The surface this binder covers lies on a probable endolytic peptidoglycan transglycosylase, RlpA, from Hymenobacter. It is a patchwork of short strands, loops and a little helix, with aromatic rings and charged side chains set among stretches of exposed backbone.

Here is the target sequence, which may be one domain of the protein: MGACVTGRSPAPYTESGIGTYYADKFEGRPTASGTTYRSRQLTAAHKTLPFGTVVRVTNPRNGRSVEVTITDRGPHVKGRIIDLSKEAARRIGIFGQGMAPVELRVVRAAPSR

And here is the starting design, a minibinder of 63 residues: GPEEPSEEEVRRLARAFERMLDELEREGYDTREFRRFVREYRNGKVDRSMSPSIADAQALPRR

Predicted starting complex, target first:
């Protein structure tokens, strides 16, 4: 470990990649966390972030952001980092496009039990 | 919390995914690998942090 770099807070977790969103036919289906997927809620799937983590997802093309709660696992496609609820996709302007570049940042850790 | 799901919770989730996979199979998706994964999850053969998910079902190839 090199010399400590002073004067900076630790950066929150961030990630860049391809975002997608849930197809309508999954309305009402169980997620990996045991919750029910509802397209109007602000939720998402992520490979590893604990369930209950809140992330801010930004569309870098238009600068729009939305906060979502991680409730599901996946996607298991290389380069895809997050699947958004339909409402989250609408808010950042990617609904109707299939997939798009996104950036995410953890803004709140999952609650402890 | 982050604690492991009970055997009952695992079985309930596995059954829900099996029903969804039956529907997707009728729609023309190739469900064979994901169905095997769901079986392994039910039987405790995979890390419980790797539960089945809608995002995985969403990535299924067409037949």
């Amino acid at each position: 470990m090199g010399a400590c770099v002073t004067g900076r807070s630790p950066a929150p977790y961030t990630e860049s990649g391809i975002g997608t969103y849930y197809a309508d036919k999954f309305e009402g289906r169980p997620t990996a966390s045991g919750t029910t997927y509802r397209s109007r809620q602000l939720t998402a799937a992520h490979k590893t972030l604990p369930f209950g983590t809140v992330v801010r997802v930004t569309n870098p093309r238009n600068g729009r952001s939305v906060e979502v709660t991680i409730t599901d696992r996946g996607p298991h496609v290389k380069g895809r980092i997050i699947d958004l609820s339909k409402e989250a996709a609408r808010r950042i302007g990617i609904f109707g496009q299939g997939m798009a570049p996104v950036e995410l940042r953890v803004v709140r850790a999952a609650p402890s039990r | 919390g982050p604690e492991e799901p009970s055997e009952e919770e695992v079985r309930r989730l596995a059954r829900a995914f099996e029903r969804m996979l039956d529907e997707l199979e009728r729609e023309g998706y190739d469900t064979r690998e994901f169905r095997r994964f769901v079986r392994e999850y039910r039987n405790g053969k995979v890390d419980r942090s790797m539960s089945p998910s809608i995002a995985d079902a969403q990535a299924l190839p067409r037949r």

Every complex we discuss is a model, and every binding outcome is a prediction drawn from those models, not a measurement. Each mutant is built on the running best and compared with it. Mutations are always in the binder, and our starting design has no convincing docked position.

We begin in a binder loop with S51->R, and predicted binding is far stronger. The complex now takes a definite shape, with the arginine lying against target A32 and hydrogen bonding to its backbone. A long side chain with donors at its tip plausibly provides an anchor that serine is too short to offer. This mutant becomes the running best.

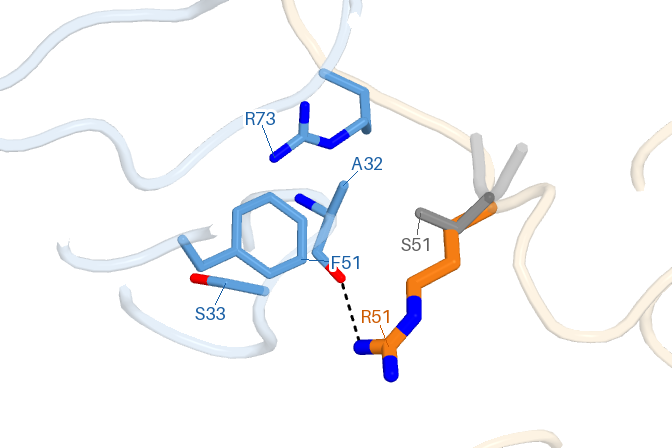
S51->R beside target A32, S33, F51 and R73, with the old side chain in gray, the new one in orange and the target's residues in blue. In every panel, a dashed line is a polar contact in that particular model; the text goes by what most predictions agree on, which may be fewer bonds.

With A55->M, in the binder's third helix, computed binding goes down sharply. The alanine sits against target G74, P75 and D83, while its backbone hydrogen bonds to target D72. With methionine, the model finds no reliable placement for the binder. The likely reason is that the helix lies too close to the target here to admit a long side chain. We keep alanine.

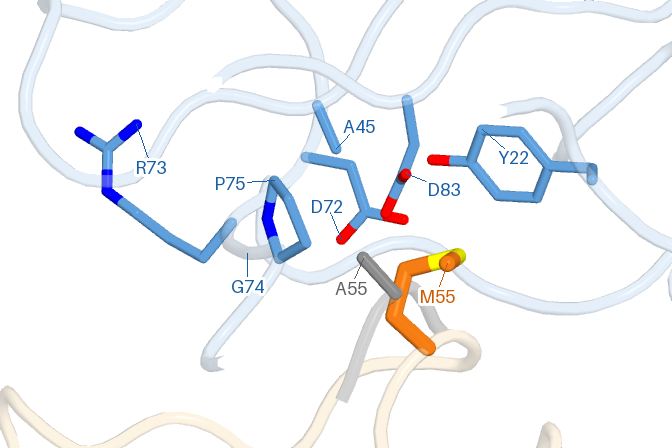
A55->M among target D72, G74, P75 and D83.

Over in the first helix, E23->D is superior by the score. Both acids form a salt bridge with target R29, so the charge pairing survives on a side chain one carbon shorter. Elsewhere, binder L13 gains contact with target A32, and binder Y29 gains a hydrogen bond to target K25. Perhaps the shorter bridge lets the helix settle more closely. The aspartate joins the running best.

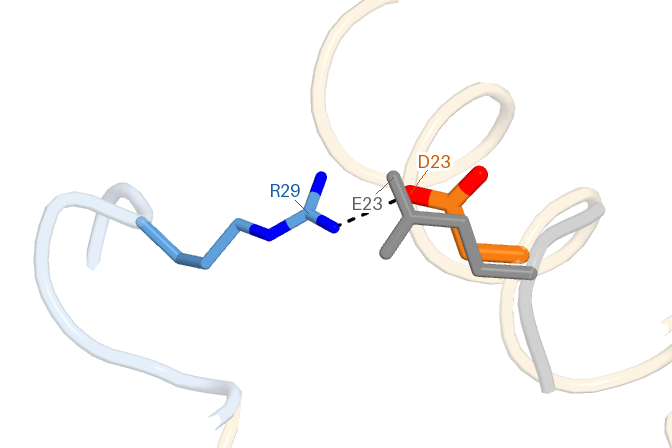
E23->D with target R29.

Q58->N, in the third helix, leaves predicted binding about the same. Either amide hydrogen bonds to target D83 and to the backbone of target Y21 and A23, and either rests against target Y22 and F26. A few contacts appear elsewhere, to no clear benefit. The site seems to accept an amide at both lengths, and glutamine stays.

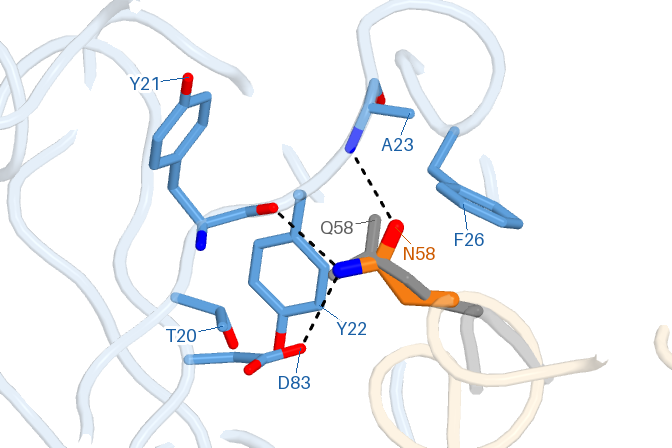
Q58->N among target Y21, Y22, A23, F26 and D83.

For F17->E, in the first helix, predicted binding is much weaker. The phenylalanine only grazes target P30, yet with glutamate the binder no longer docks convincingly. So slight a contact hardly explains that. The ring may also support the binder's own fold, or a charge may be costly beside this nonpolar patch. Phenylalanine remains.

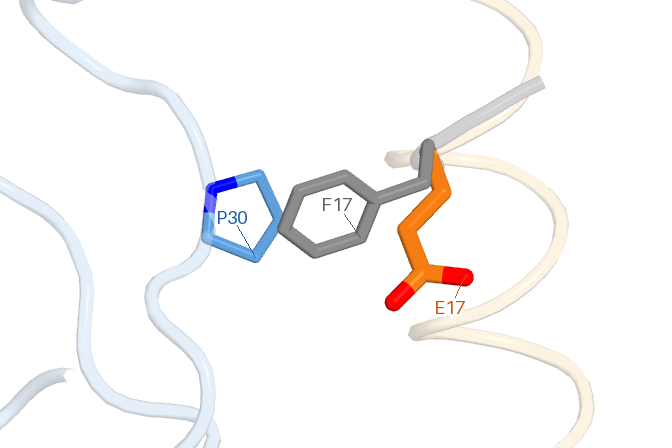
F17->E near target P30, with the mutant laid onto the earlier design's pose.

One turn earlier in that helix, L13->A is far inferior by the score. Leucine leans on target A32, whereas alanine makes no lasting contact with the target. Binder I54 picks up target Y37, but that evidently does not compensate. We can infer that this position needs enough hydrocarbon to span the gap, and we retain leucine.

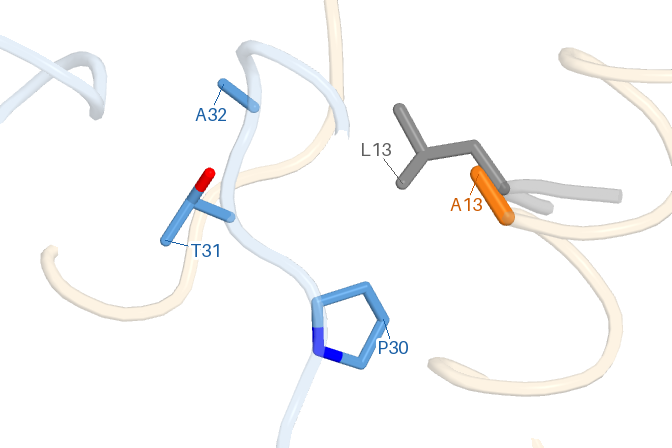
L13->A near target P30, T31 and A32.

Now Q58->Y, and computed binding goes down a long way. Glutamine's hydrogen bonds to target Y21, A23 and D83 give way to a complex with no dependable arrangement. An amide both donates and accepts hydrogen bonds within a small space, and a bulky phenol ring probably cannot fit while serving the same partners. The running best keeps its glutamine.

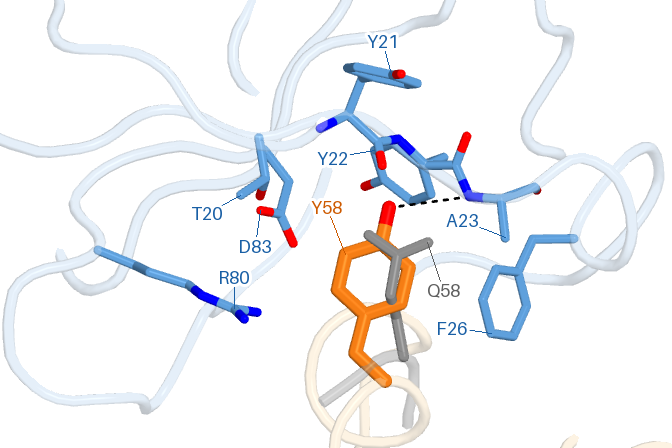
Q58->Y among target Y21, Y22, A23, F26 and D83.

M20->R, in the first helix, makes predicted binding far weaker. Methionine nestles against target F26 and R29, and with arginine the docking becomes uncertain. Flexible, nonpolar methionine suits an aromatic ring and the hydrocarbon stem of target R29. Arginine would bring a positive charge next to another, a likely source of repulsion. Methionine stays.

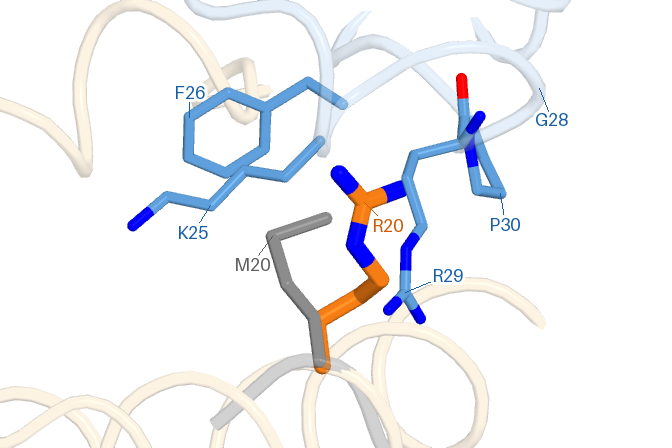
M20->R near target K25, F26 and R29, with the mutant laid onto the earlier design's pose.

Back in the loop, R51->P is inferior by the score, and by a wide margin. By this stage the arginine touches target A32 and F51 and hydrogen bonds to the A32 backbone. Proline touches target A32 and R73, but loses F51 and has no donor for the hydrogen bond. New contacts from binder F17 and Y29 do not rescue it. Serine and proline both lack arginine's reach, which suggests that reach matters, though proline may also distort the loop. We keep arginine.

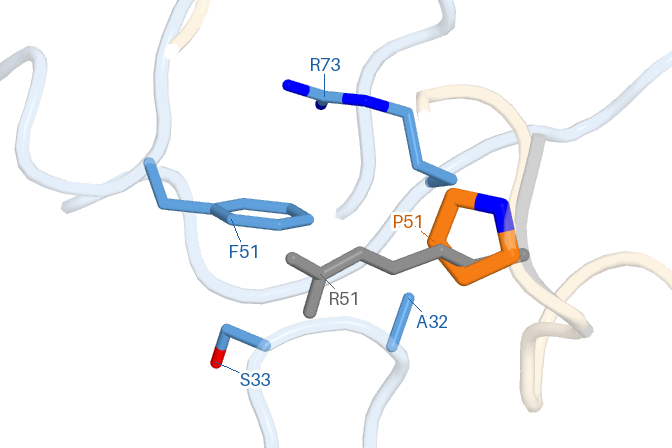
R51->P beside target A32, F51 and R73.

When we make A16->Y, in the first helix, computed binding goes down steeply. Alanine fits directly against target P30, and the tyrosine mutant has no trustworthy docked position. This looks like a place where a methyl group fills the available room and a ring would push the helix away. Alanine is retained.

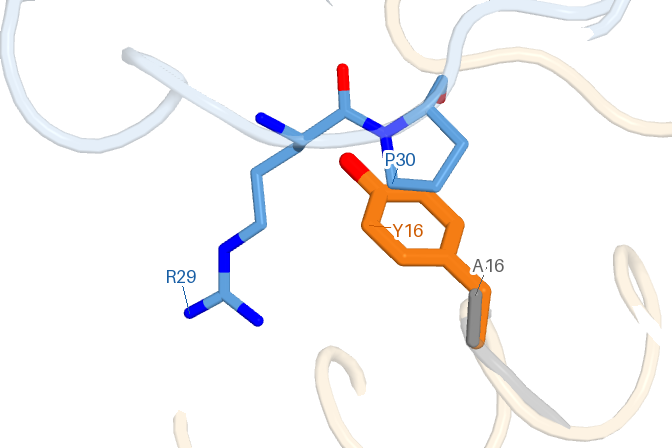
A16->Y near target R29 and P30, with the mutant laid onto the earlier design's pose.

With A57->Y, in the third helix, predicted binding is weaker. Alanine just brushes target F26, and tyrosine, for all its size, only brushes target K25 and F26. The rest of the interface shifts: binder E3 gains a salt bridge to target R73, and binder F17 gains contact with target P30 and T31. But binder E27 and Y29 lose their polar links to target K25, and binder I54 leaves target P30. The ring seems to disturb more than it adds, so we stay with alanine.

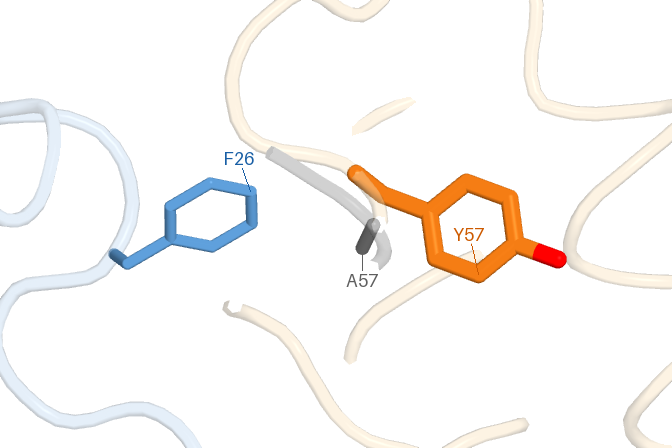
A57->Y beside target F26.

Next comes I54->L, at the start of the third helix, and computed binding goes up. Both residues contact target Y22, F26, R29 and T31, and both keep a backbone hydrogen bond to target D72. Leucine trades target P30 for Y37, while binder F17 settles onto target P30 and T31. Near target K25, binder Y29 gains a contact as binder L24 loses one. Moving the branch one carbon outward may fit this largely aromatic pocket better at the same volume. Leucine is carried into the running best.

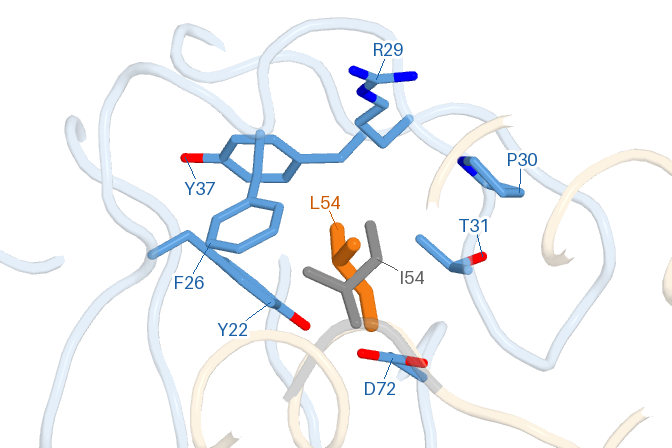
I54->L among target Y22, F26, R29, P30, T31 and Y37.

M50->R is about level by the score. Neither side chain at this loop position keeps any regular contact with the target, which probably explains why so large a chemical change matters so little. The running best is unchanged.

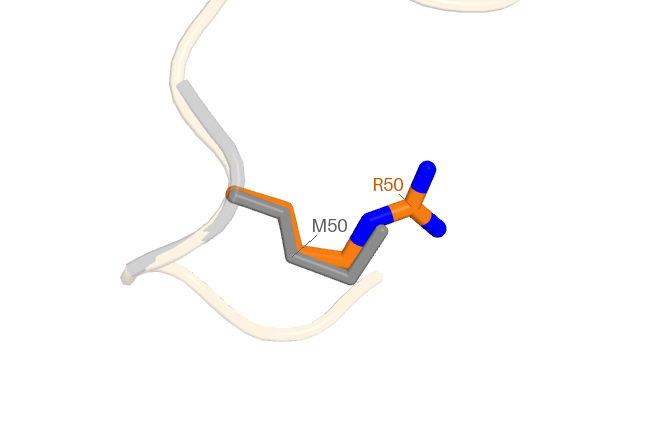
M50->R, with no target residue close enough to be drawn.

For A55->S, computed binding holds roughly steady. Serine keeps the backbone hydrogen bond to target D72 and the contact with target G74. It adds a hydrogen bond to target D83 but loses touch with target P75. Meanwhile, binder E27 loses its salt bridge to target K25, and binder D56 its bond to the target H76 backbone. Gains and losses appear to cancel. Set beside methionine, this suggests that small size is the main requirement. Alanine stays.

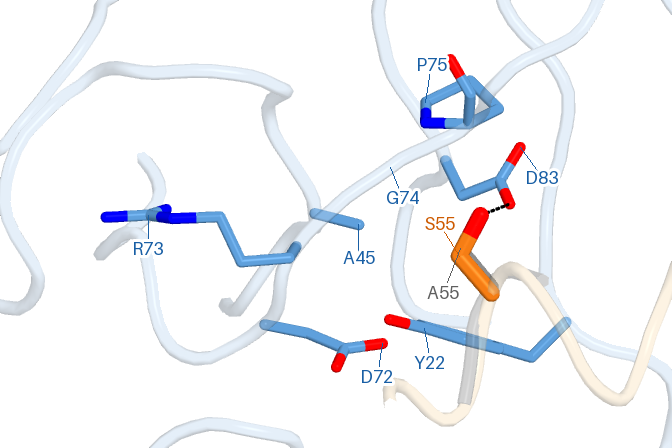
A55->S among target D72, G74, P75 and D83.

L13->V is inferior by the score. Where leucine rests on target A32, valine only skims target T31 and G34. Valine is nonpolar, but like alanine it is shorter than leucine, so missing reach would account for both results. We keep leucine.

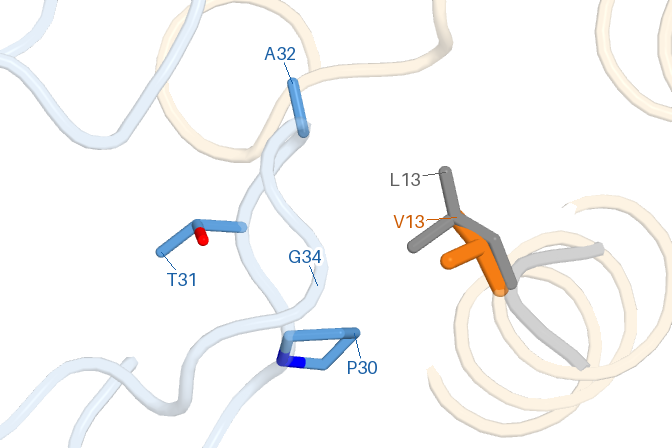
L13->V near target T31, A32 and G34.

With D56->G, in the third helix, predicted binding is much weaker. Aspartate lies against target H76 and hydrogen bonds to both its side chain and its backbone, while glycine makes no sustained contact. Binder A57 gains target F26, but binder L24, E27 and A55 lose their holds on target F26, K25 and P75, respectively. Removing the carboxylate probably releases an anchor, and glycine may loosen the helix too. Aspartate remains.

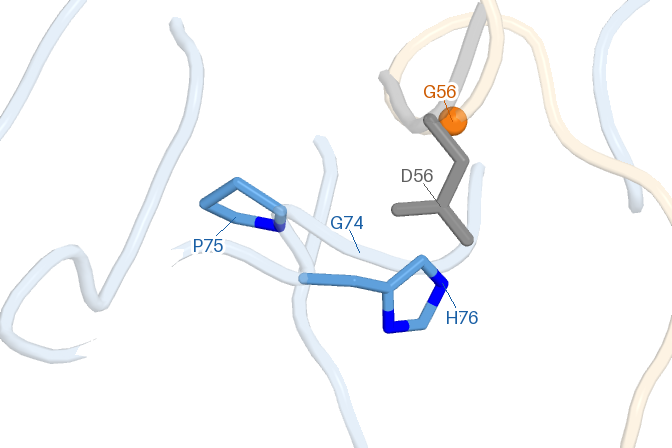
D56->G near target G74, P75 and H76.

The best design overall therefore carries S51->R + E23->D + I54->L. Its predicted binding is far stronger than that of the starting design, and its interface is modelled with confidence.

Here is its sequence: GPEEPSEEEVRRLARAFERMLDDLEREGYDTREFRRFVREYRNGKVDRSMRPSLADAQALPRR

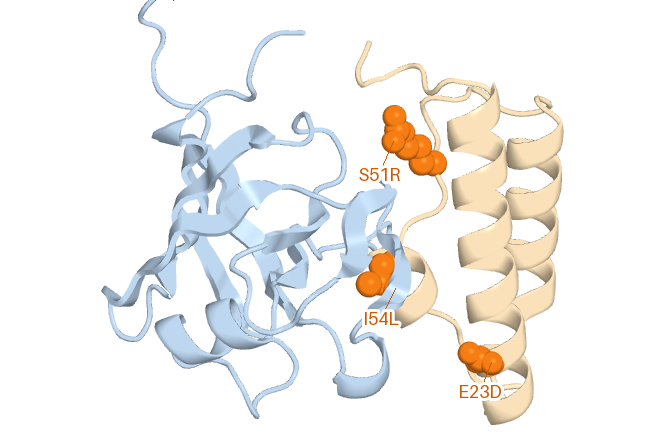
The whole final complex, with the target in pale blue, the binder in pale orange and the side chains changed by S51->R + E23->D + I54->L as orange spheres.

So what does this target want from a binder? Along the first helix, the predictions favor a nonpolar face: leucine at 13 reaching target A32, alanine at 16 and phenylalanine at 17 over target P30, and methionine at 20 against target F26 and R29. Beside that face, they prefer aspartate to glutamate at 23 for pairing with target R29. Binder E27 and Y29 engage target K25, although neither was tested by mutation.

In the loop and third helix, they favor arginine at 51 for the target A32 backbone, leucine at 54 among target Y22, F26 and Y37, and a small residue at 55. They also favor aspartate at 56 for target H76, and an amide at 58 for target D83 and the nearby backbone. Position 50 accepts either residue tried.

What the predictions count against is bulk at 16, 55, 57 or 58, the charges tried at 17 and 20, a shorter side chain at 13, and giving up the hydrogen-bonding side chains at 51 and 56.